# Shaping a nanobody against a maturase-specific domain

The surface this nanobody covers is largely helical, with lysines and arginines lying beside aromatic side chains and an aspartate. It belongs to a group II intron maturase-specific domain-containing protein from Bacteroidota, and the sequence shown may be just one domain.

Target: MSKIAELLKLKLRGWINYYSKFRMSEMRKLFKVLHLRLTKWIRNKYRRFRKKPWYVGYKYLQQLSRDFPNLFEHWQYEGFRP

Starting nanobody: EVQLVESGGGLVQAGGSLRLSCAASGSVSSEDRMGWYRQAPGKQRVVVASILGDGTLLYSNSVKGRFTISRDNAKNTVYLQMNSLKPEDTAVYYCWLLDENANNYWGQGTQVTVSS

The predicted pose of the binder on its target:
């Protein structure tokens, strides 16, 4: 998880700075898609999650974002969290 | 069903160190997310550190560099090594586990008091 966040750090910062001036609704859509992909990654990473309802993996991601809002660059903005 | 038992709290001088332990029993897995939260008097319970199922270590900014979380999967025990303790670290420290169904389990808490 943290390695993915590091790889994306500068890209996420750039996207926020570039799009926040003009395209907030598109930015929210982008992060929604990113969070769905992160949820899929969590479910594949931990095999026992693959047989659980999808929302269990999403709740895991939500709790991480609440506890560690600096793990991903965009989580510092409450409206961009999952 | 999961049961968590904390130990290792106490009174310590500022600059000192303590090591907290949390033994987990019951239906536990090495992939469960575990961690430590703390609650100072009159404040909300907040995260201190967490260890994810893949071994990733996460810390709150207030303890990063001073505290170290670790886990012994053979003993189902998580540890919190607390170094360079400050009076603001004074709190009840709770062990926490999140299972595969997103159920939360909490320990009873252990008091840590840091005197200046």
């Amino acid at each position: 998880m943290s390695k993915i966040a590091e790889l994306l750090k500068l890209k996420l910062r750039g996207w926020i700075n570039y799009y926040s001036k003009f395209r907030m609704s598109e930015m929210r859509k982008l992060f929604k898609v990113l969070h769905l992909r992160l949820t899929k990654w969590i479910r594949n990473k931990y095999r026992r999650f693959r047989k659980k309802p999808w929302y269990v993996g999403y709740k895991y991601l939500q709790q991480l974002s609440r506890d560690f809002p600096n793990l991903f660059e965009h989580w510092q903005y409450e409206g961009f969290r999952p | 069903e999961v049961q968590l038992v904390e130990s290792g709290g106490g009174l310590v001088q500022a600059g000192g160190s303590l090591r907290l332990s949390c033994a987990a029993s019951g239906s536990v897995s090495s992939e469960d997310r575990m961690g430590w939260y703390r609650q100072a008097p009159g404040k909300q319970r907040v995260v201190v550190a967490s260890i994810l199922g893949d071994g990733t270590l996460l810390y709150s900014n207030s303890v990063k560099g001073r505290f170290t979380i670790s886990r012994d999967n053979a003993k189902n025990t998580v540890y919190l090594q607390m170094n360079s303790l400050k009076p603001e670290d004074t709190a009840v420290y709770y062990c926490w586990l999140l299972d595969e169904n997103a159920n939360n389990y909490w320990g009873q808490g252990t008091q840590v008091t840091v005197s200046s």

Every structure and binding outcome here is computed, and none is measured. Residues are numbered sequentially along each chain, without an antibody numbering scheme. Each trial alters the incumbent, the best design so far, and is compared with it.

## CDR1, CDR3 and the edge of CDR2

What happens with phenylalanine in place of the binder's Arg33 and glutamine in place of its Leu98? Both old residues rest on target Tyr60, and Arg33, in CDR1, forms a salt bridge with target Asp67.

The modelled interaction gets stronger, and both changes enter the incumbent. Phe33 lies against the target's Tyr46, Arg48, Phe49 and Tyr60, while Gln98, in CDR3, hydrogen-bonds to target Arg48 and Gln63. A ring among aromatics and an amide between polar partners both make chemical sense, but this trial cannot divide the credit.

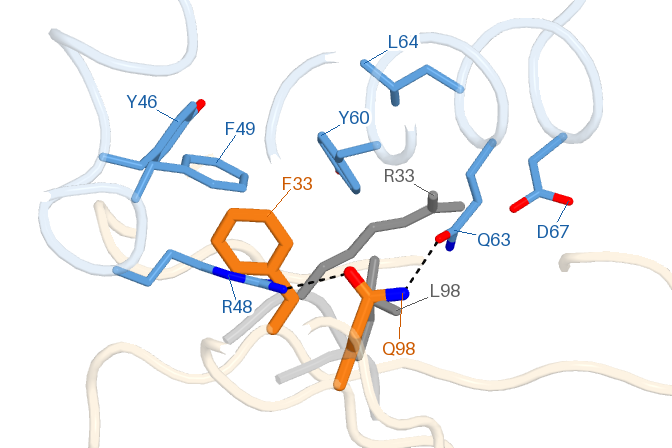
Phenylalanine replaces Arg33 and glutamine replaces Leu98 near target Tyr46, Arg48, Phe49, Tyr60 and Gln63, with old side chains gray, new ones orange and target residues blue. The close-ups each come from a single predicted structure, whose polar contacts are dashed; only those that persist from model to model count as bonds in the text.

How does aspartate fare in place of CDR3's Glu100, which leans on target Lys52?

The score is about level, so the incumbent stays. Asp100 touches target Arg48 and forms a salt bridge with Lys52, suggesting that either acid suits this basic spot.

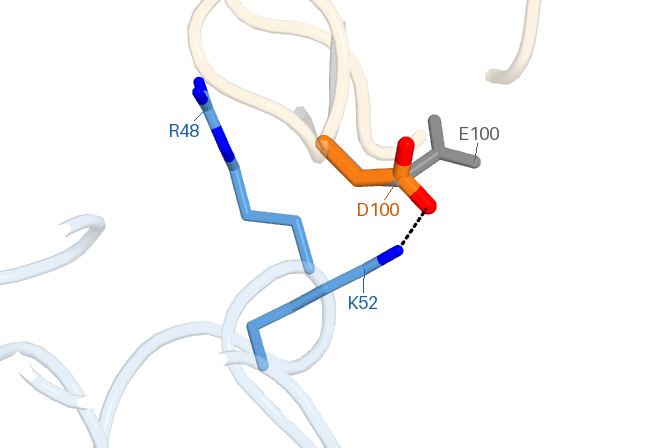
Aspartate replaces Glu100 beside target Arg48 and Lys52.

What about tyrosine in place of Asp54 and asparagine in place of Tyr59, both in CDR2? Asp54 pairs with target Lys45 and touches Tyr46, while binder Tyr59 only grazes target Phe68.

The design is far inferior by the score. No reliable binding arrangement emerges. Losing the salt bridge may contribute, but either change could be responsible.

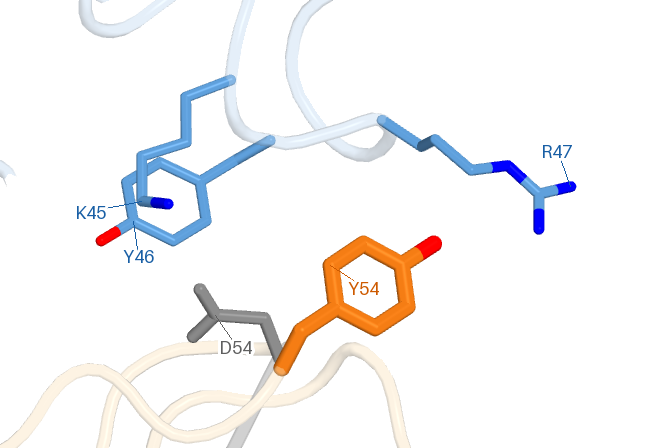
Tyrosine replaces Asp54 near target Lys45, Tyr46 and Arg47.

Suppose arginine returns in place of Phe33, with valine in place of CDR3's Ala102? The ring sits in the target's aromatic cluster, and the alanine just brushes target Arg48 and Val56.

The modelled interaction holds roughly steady, and neither change is kept. Arg33 regains target Asp67, Val102 meets target Val56, Lys59 and Tyr60, and the binder's Glu31 and Asp32 form salt bridges with target Arg48. These gains may offset the lost ring contacts.

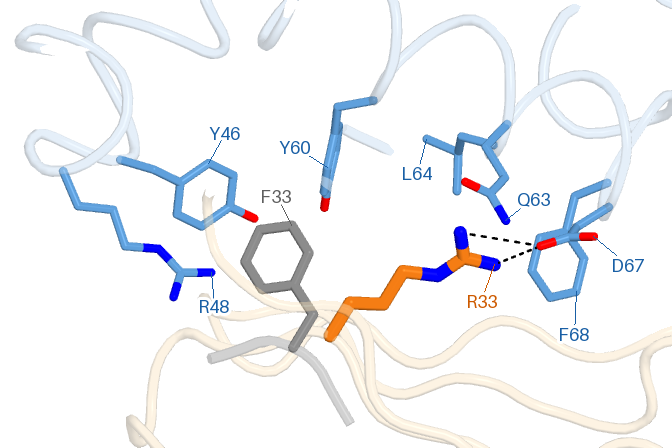
Arginine replaces Phe33 among target Tyr46, Arg48, Tyr60 and Asp67.

And serine alone in place of Ala102, at that same glancing contact?

This design is superior by the score and becomes the incumbent. Ser102 still only skims target Arg48 and Val56, so the contacts do not explain the gain. A small polar group may simply suit the edge of the interface.

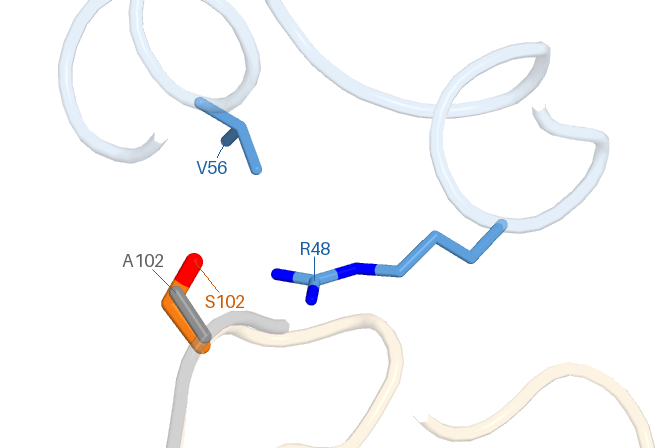
Serine replaces Ala102 near target Arg48 and Val56.

What follows from arginine in place of Phe33 together with aspartate in place of Glu100? Phe33 occupies the aromatic cluster, and in this incumbent Glu100 touches target Arg48 and forms a salt bridge with Lys52.

The modelled interaction gets much weaker. Arg33 reaches target Tyr60, Leu64 and Asp67, and Asp100 pairs with both Arg48 and Lys52, but binder Gln98 loses its hydrogen bond to Arg48. Since aspartate alone made little difference earlier, losing the ring is the likelier cause.

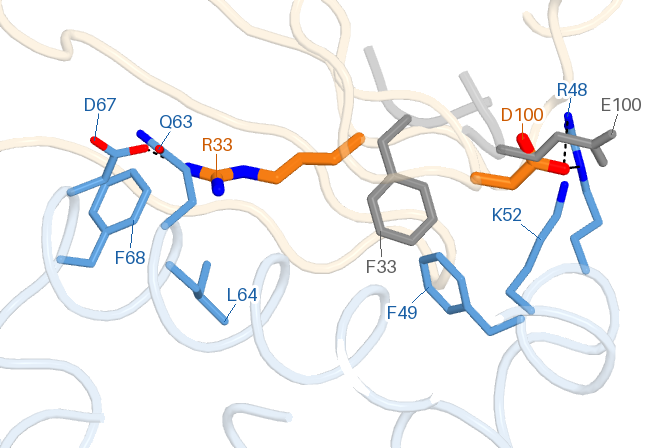
Arginine replaces Phe33 and aspartate replaces Glu100 near target Arg48, Phe49, Lys52 and Asp67.

## Binder side chains around target Arg48

What is the effect of aspartate in place of CDR1's Glu31, which rests on target Arg47, plus valine in place of the lightly engaged Ser102?

The pair is inferior by the score. Asp31 forms a salt bridge with target Arg47, and Val102 contacts target Val56, Lys59 and Tyr60, with a backbone hydrogen bond to Lys59. However, the binder's framework Tyr37 loses its hydrogen bond to target Gln63, so the new contacts may come at the cost of fit elsewhere.

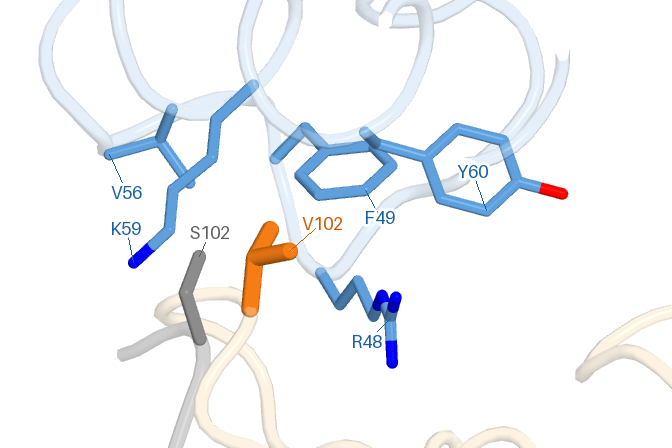
Valine replaces Ser102 near target Val56, Lys59 and Tyr60.

With Ser102 present, how does aspartate alone do in place of Glu100, the partner of target Arg48 and Lys52?

Again the score hardly moves, and Glu100 stays. Asp100 keeps both contacts and the salt bridge to Lys52, so charge seems to matter more than reach.

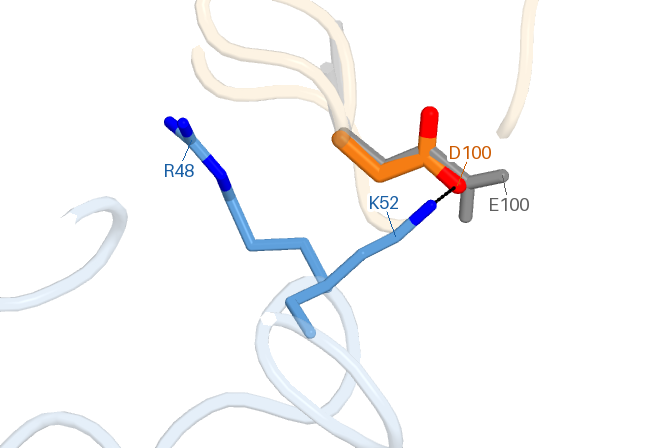
Aspartate replaces Glu100 next to target Arg48 and Lys52.

What does glutamate do in place of the binder's Gln98, which hydrogen-bonds to target Arg48 and Gln63?

It makes the modelled interaction much weaker. Glu98 gains a salt bridge and a backbone hydrogen bond to Arg48 but lets go of Gln63, and binder Tyr37 loses its hydrogen bonds to target Gln63 and Asp67. An amide can both donate and accept hydrogen bonds, whereas a carboxylate only accepts, which probably upsets this network.

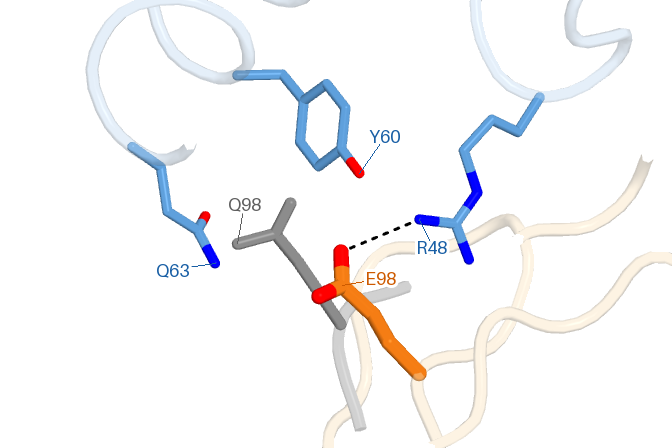
Glutamate replaces Gln98 near target Arg48, Tyr60 and Gln63.

Consider tryptophan in place of Glu100, which touches target Arg48 and pairs with Lys52. How does it compare?

By the score it is far inferior. Trp100 lies against target Arg47 and Arg48 and hydrogen-bonds to Lys52 through the backbone, but the salt bridge is gone, as is the bond between binder Tyr37 and target Gln63. With both acids tolerated, this position appears to need negative charge more than bulk.

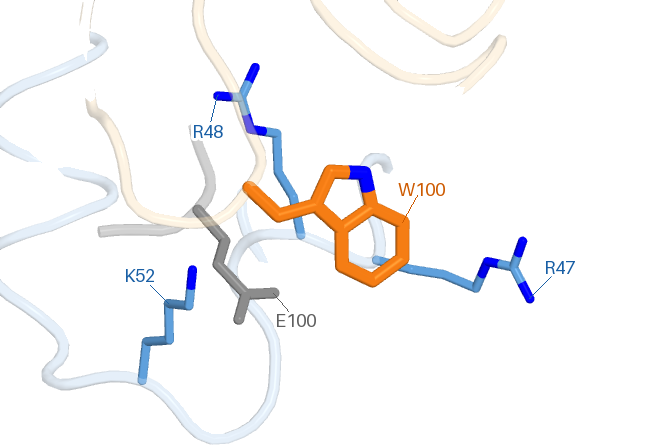
Tryptophan replaces Glu100 near target Arg47, Arg48 and Lys52.

## The target's aromatic residues

What happens with methionine in place of CDR2's Ser50, which scarcely reaches target Phe68?

The modelled interaction weakens sharply. Met50 does settle against Phe68, but binder Tyr37 loses target Gln63 and binder Glu100 loses target Lys52. The longer side chain may push the nanobody out of position.

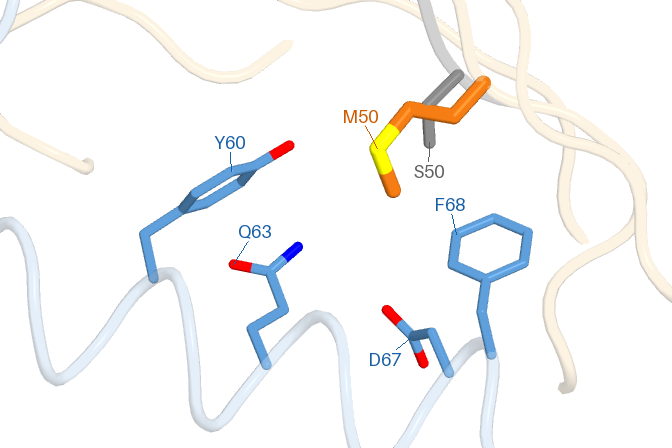
Methionine replaces Ser50 near target Gln63, Asp67 and Phe68.

How does valine perform in place of the binder's Phe33, which touches target Tyr46, Arg48, Phe49 and Tyr60?

It is far inferior by the score. Of those residues, Val33 reaches only Tyr60, and binder Asp54 loses its salt bridge to target Lys45. Valine is probably too short to span the cluster.

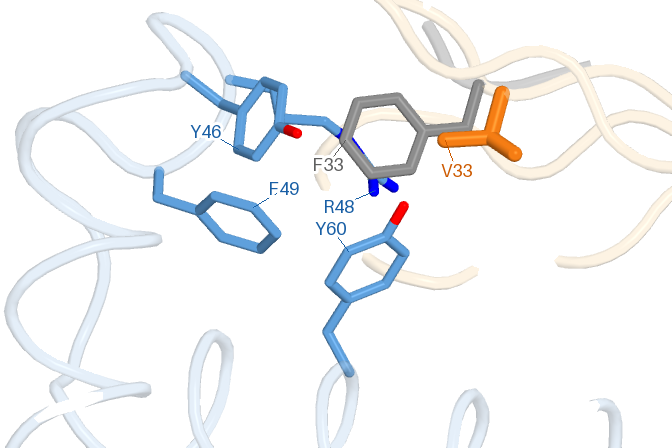
Valine replaces Phe33 among target Tyr46, Arg48, Phe49 and Tyr60.

What of proline in place of Ser50, on the fringe of target Phe68, and leucine in place of CDR3's Asn101, which hydrogen-bonds to target Lys52?

The modelled interaction gets far weaker. The prediction settles on no dependable complex. Proline could distort the binder's strand, and leucine's side chain cannot hydrogen-bond, but their effects are not separated.

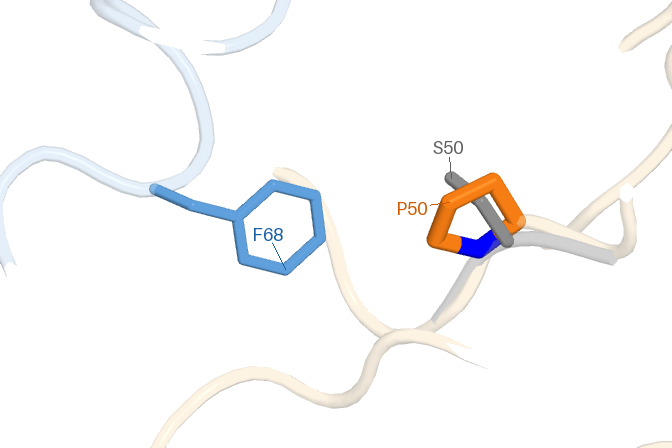
Proline replaces Ser50 near target Phe68.

And leucine in place of Phe33, in the same aromatic cluster?

The result is much inferior by the score. Leu33 touches target Arg48 and Tyr60 but misses Tyr46 and Phe49, and binder Gln98 loses its bond to Arg48. Taken with valine, this suggests that hydrophobicity alone cannot stand in for a broad, flat ring.

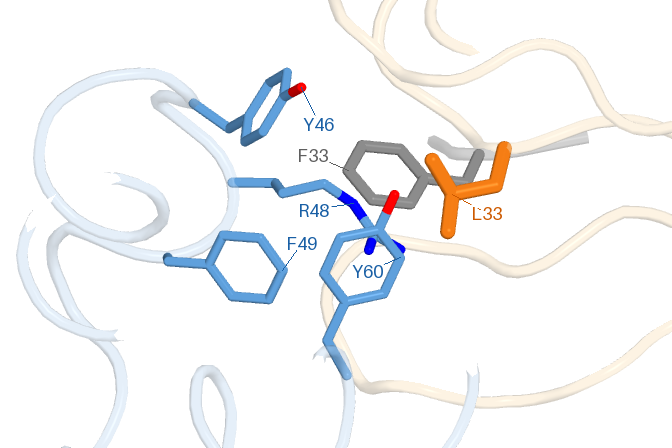
Leucine replaces Phe33 among target Tyr46, Arg48, Phe49 and Tyr60.

## The flanks of CDR3 and CDR2

What does valine do by itself in place of Ser102, which makes only slight contact with target Arg48 and Val56?

The modelled interaction becomes much weaker. Val102 presses on target Lys59 and Tyr60, while binder Tyr37 loses target Gln63, as in every trial with this valine. The branched side chain may shift the fit, with its earlier companion changes masking some or all of the cost.

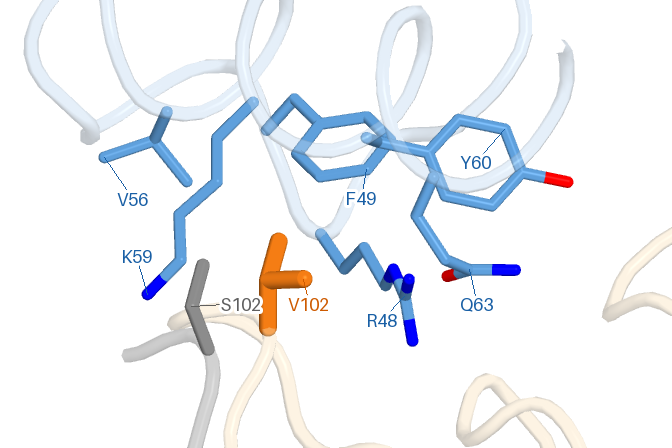
Valine replaces Ser102 near target Lys59, Tyr60 and Gln63.

How do aspartate in place of Glu31 and leucine in place of Gln98 fare together? The binder's Glu31 touches target Arg47, and its Gln98 links target Arg48 and Gln63.

They leave the design inferior by the score. Asp31 barely reaches Arg48, and Leu98 rests on target Tyr60, with a backbone hydrogen bond to Arg48 but none to Gln63. Losing the amide is a plausible cause, though a share may belong to Asp31.

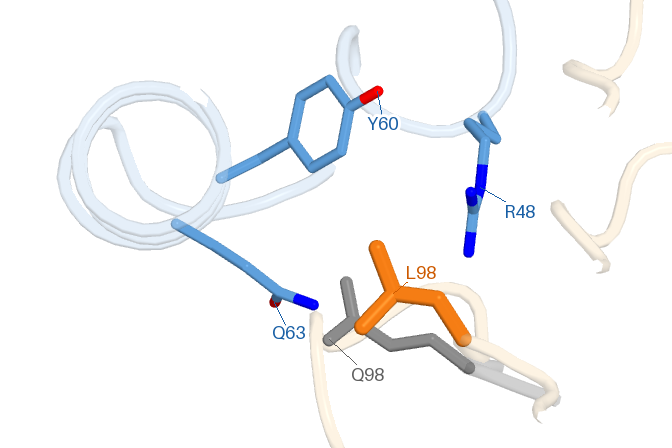
Leucine replaces Gln98 near target Arg48, Tyr60 and Gln63.

What happens with threonine in place of CDR2's Leu57, which has no lasting contact with the target?

The modelled interaction gets stronger, and Thr57 joins the incumbent. It makes no steady contact either, though binder Ser50 now rests on target Phe68. That contact also appears in inferior designs, so it explains little. Threonine's liking for extended strands might steady CDR2.

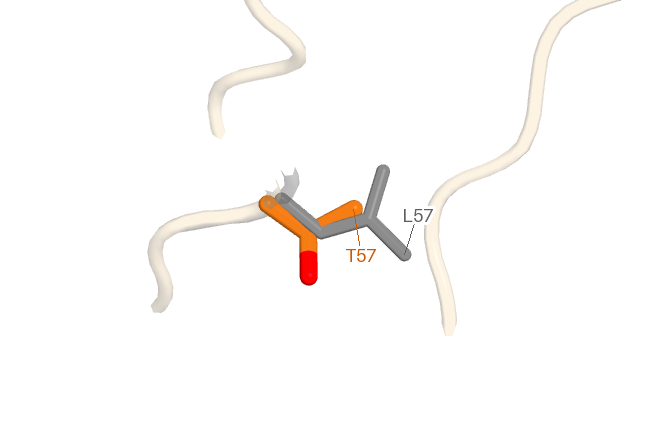
Threonine replaces Leu57, with no target residue close enough to be drawn.

What about tyrosine in place of both CDR2's Leu58, which lies on target Phe68, and CDR3's Gln98, which bonds to target Arg48 and Gln63?

The design is far inferior by the score, and the incumbent stands. No trustworthy arrangement of the complex is found. Either ring might crowd its site, and the trial cannot say which.

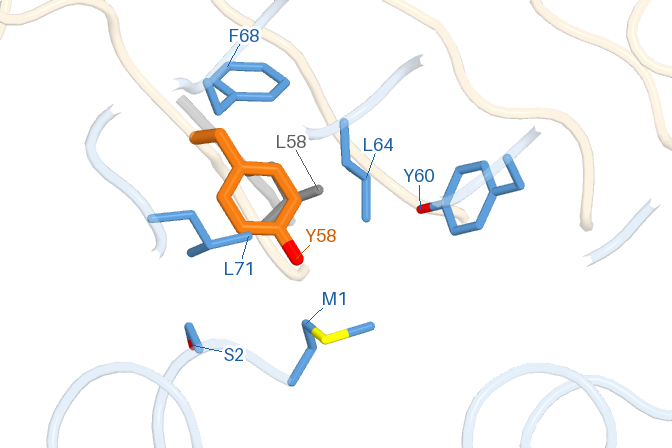
Tyrosine replaces Leu58 near target Leu64, Phe68 and Leu71.

## What this target wants

The best design carries Phe33, Thr57, Ser102 and Gln98. It is far superior to the start by the score, and its interface is predicted with confidence.

Final nanobody: EVQLVESGGGLVQAGGSLRLSCAASGSVSSEDFMGWYRQAPGKQRVVVASILGDGTTLYSNSVKGRFTISRDNAKNTVYLQMNSLKPEDTAVYYCWLQDENSNNYWGQGTQVTVSS

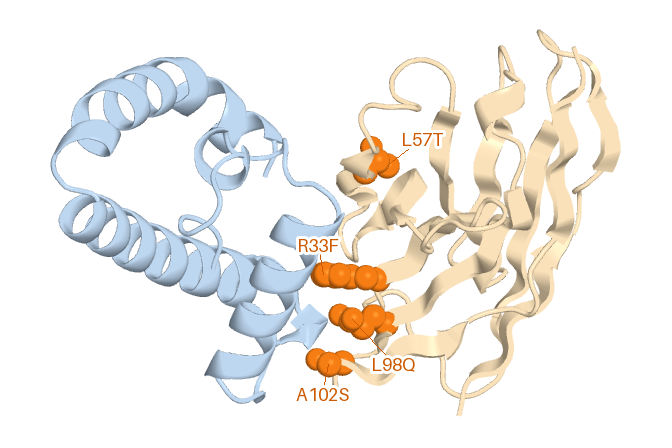
The whole final complex shows the target in pale blue and the binder in pale orange, with side chains that differ from the start as orange spheres.

The predictions favor an aromatic ring at binder position 33, spanning target Tyr46, Arg48, Phe49 and Tyr60. They favor a neutral amide at 98, linking target Arg48 and Gln63, and either acid at 100, facing target Lys52. Serine is preferred at 50 and 102, and threonine at 57, away from the contact surface.

Around this core, binder Tyr37 hydrogen-bonds to target Gln63 and Asp67, Asp54 pairs with target Lys45, Asn101 bonds to target Lys52, and Val47 and Leu58 cover target Phe68. None of these binder residues is changed alone, so their individual worth is uncertain.

The predictions argue against valine or leucine at binder position 33, glutamate at 98, tryptophan at 100, methionine at 50 and valine at 102. Arginine at 33 keeps level only when paired with Val102. An added salt bridge or hydrophobic contact often comes with losses elsewhere, so the predictions favor changes that leave the surrounding hydrogen bonds intact.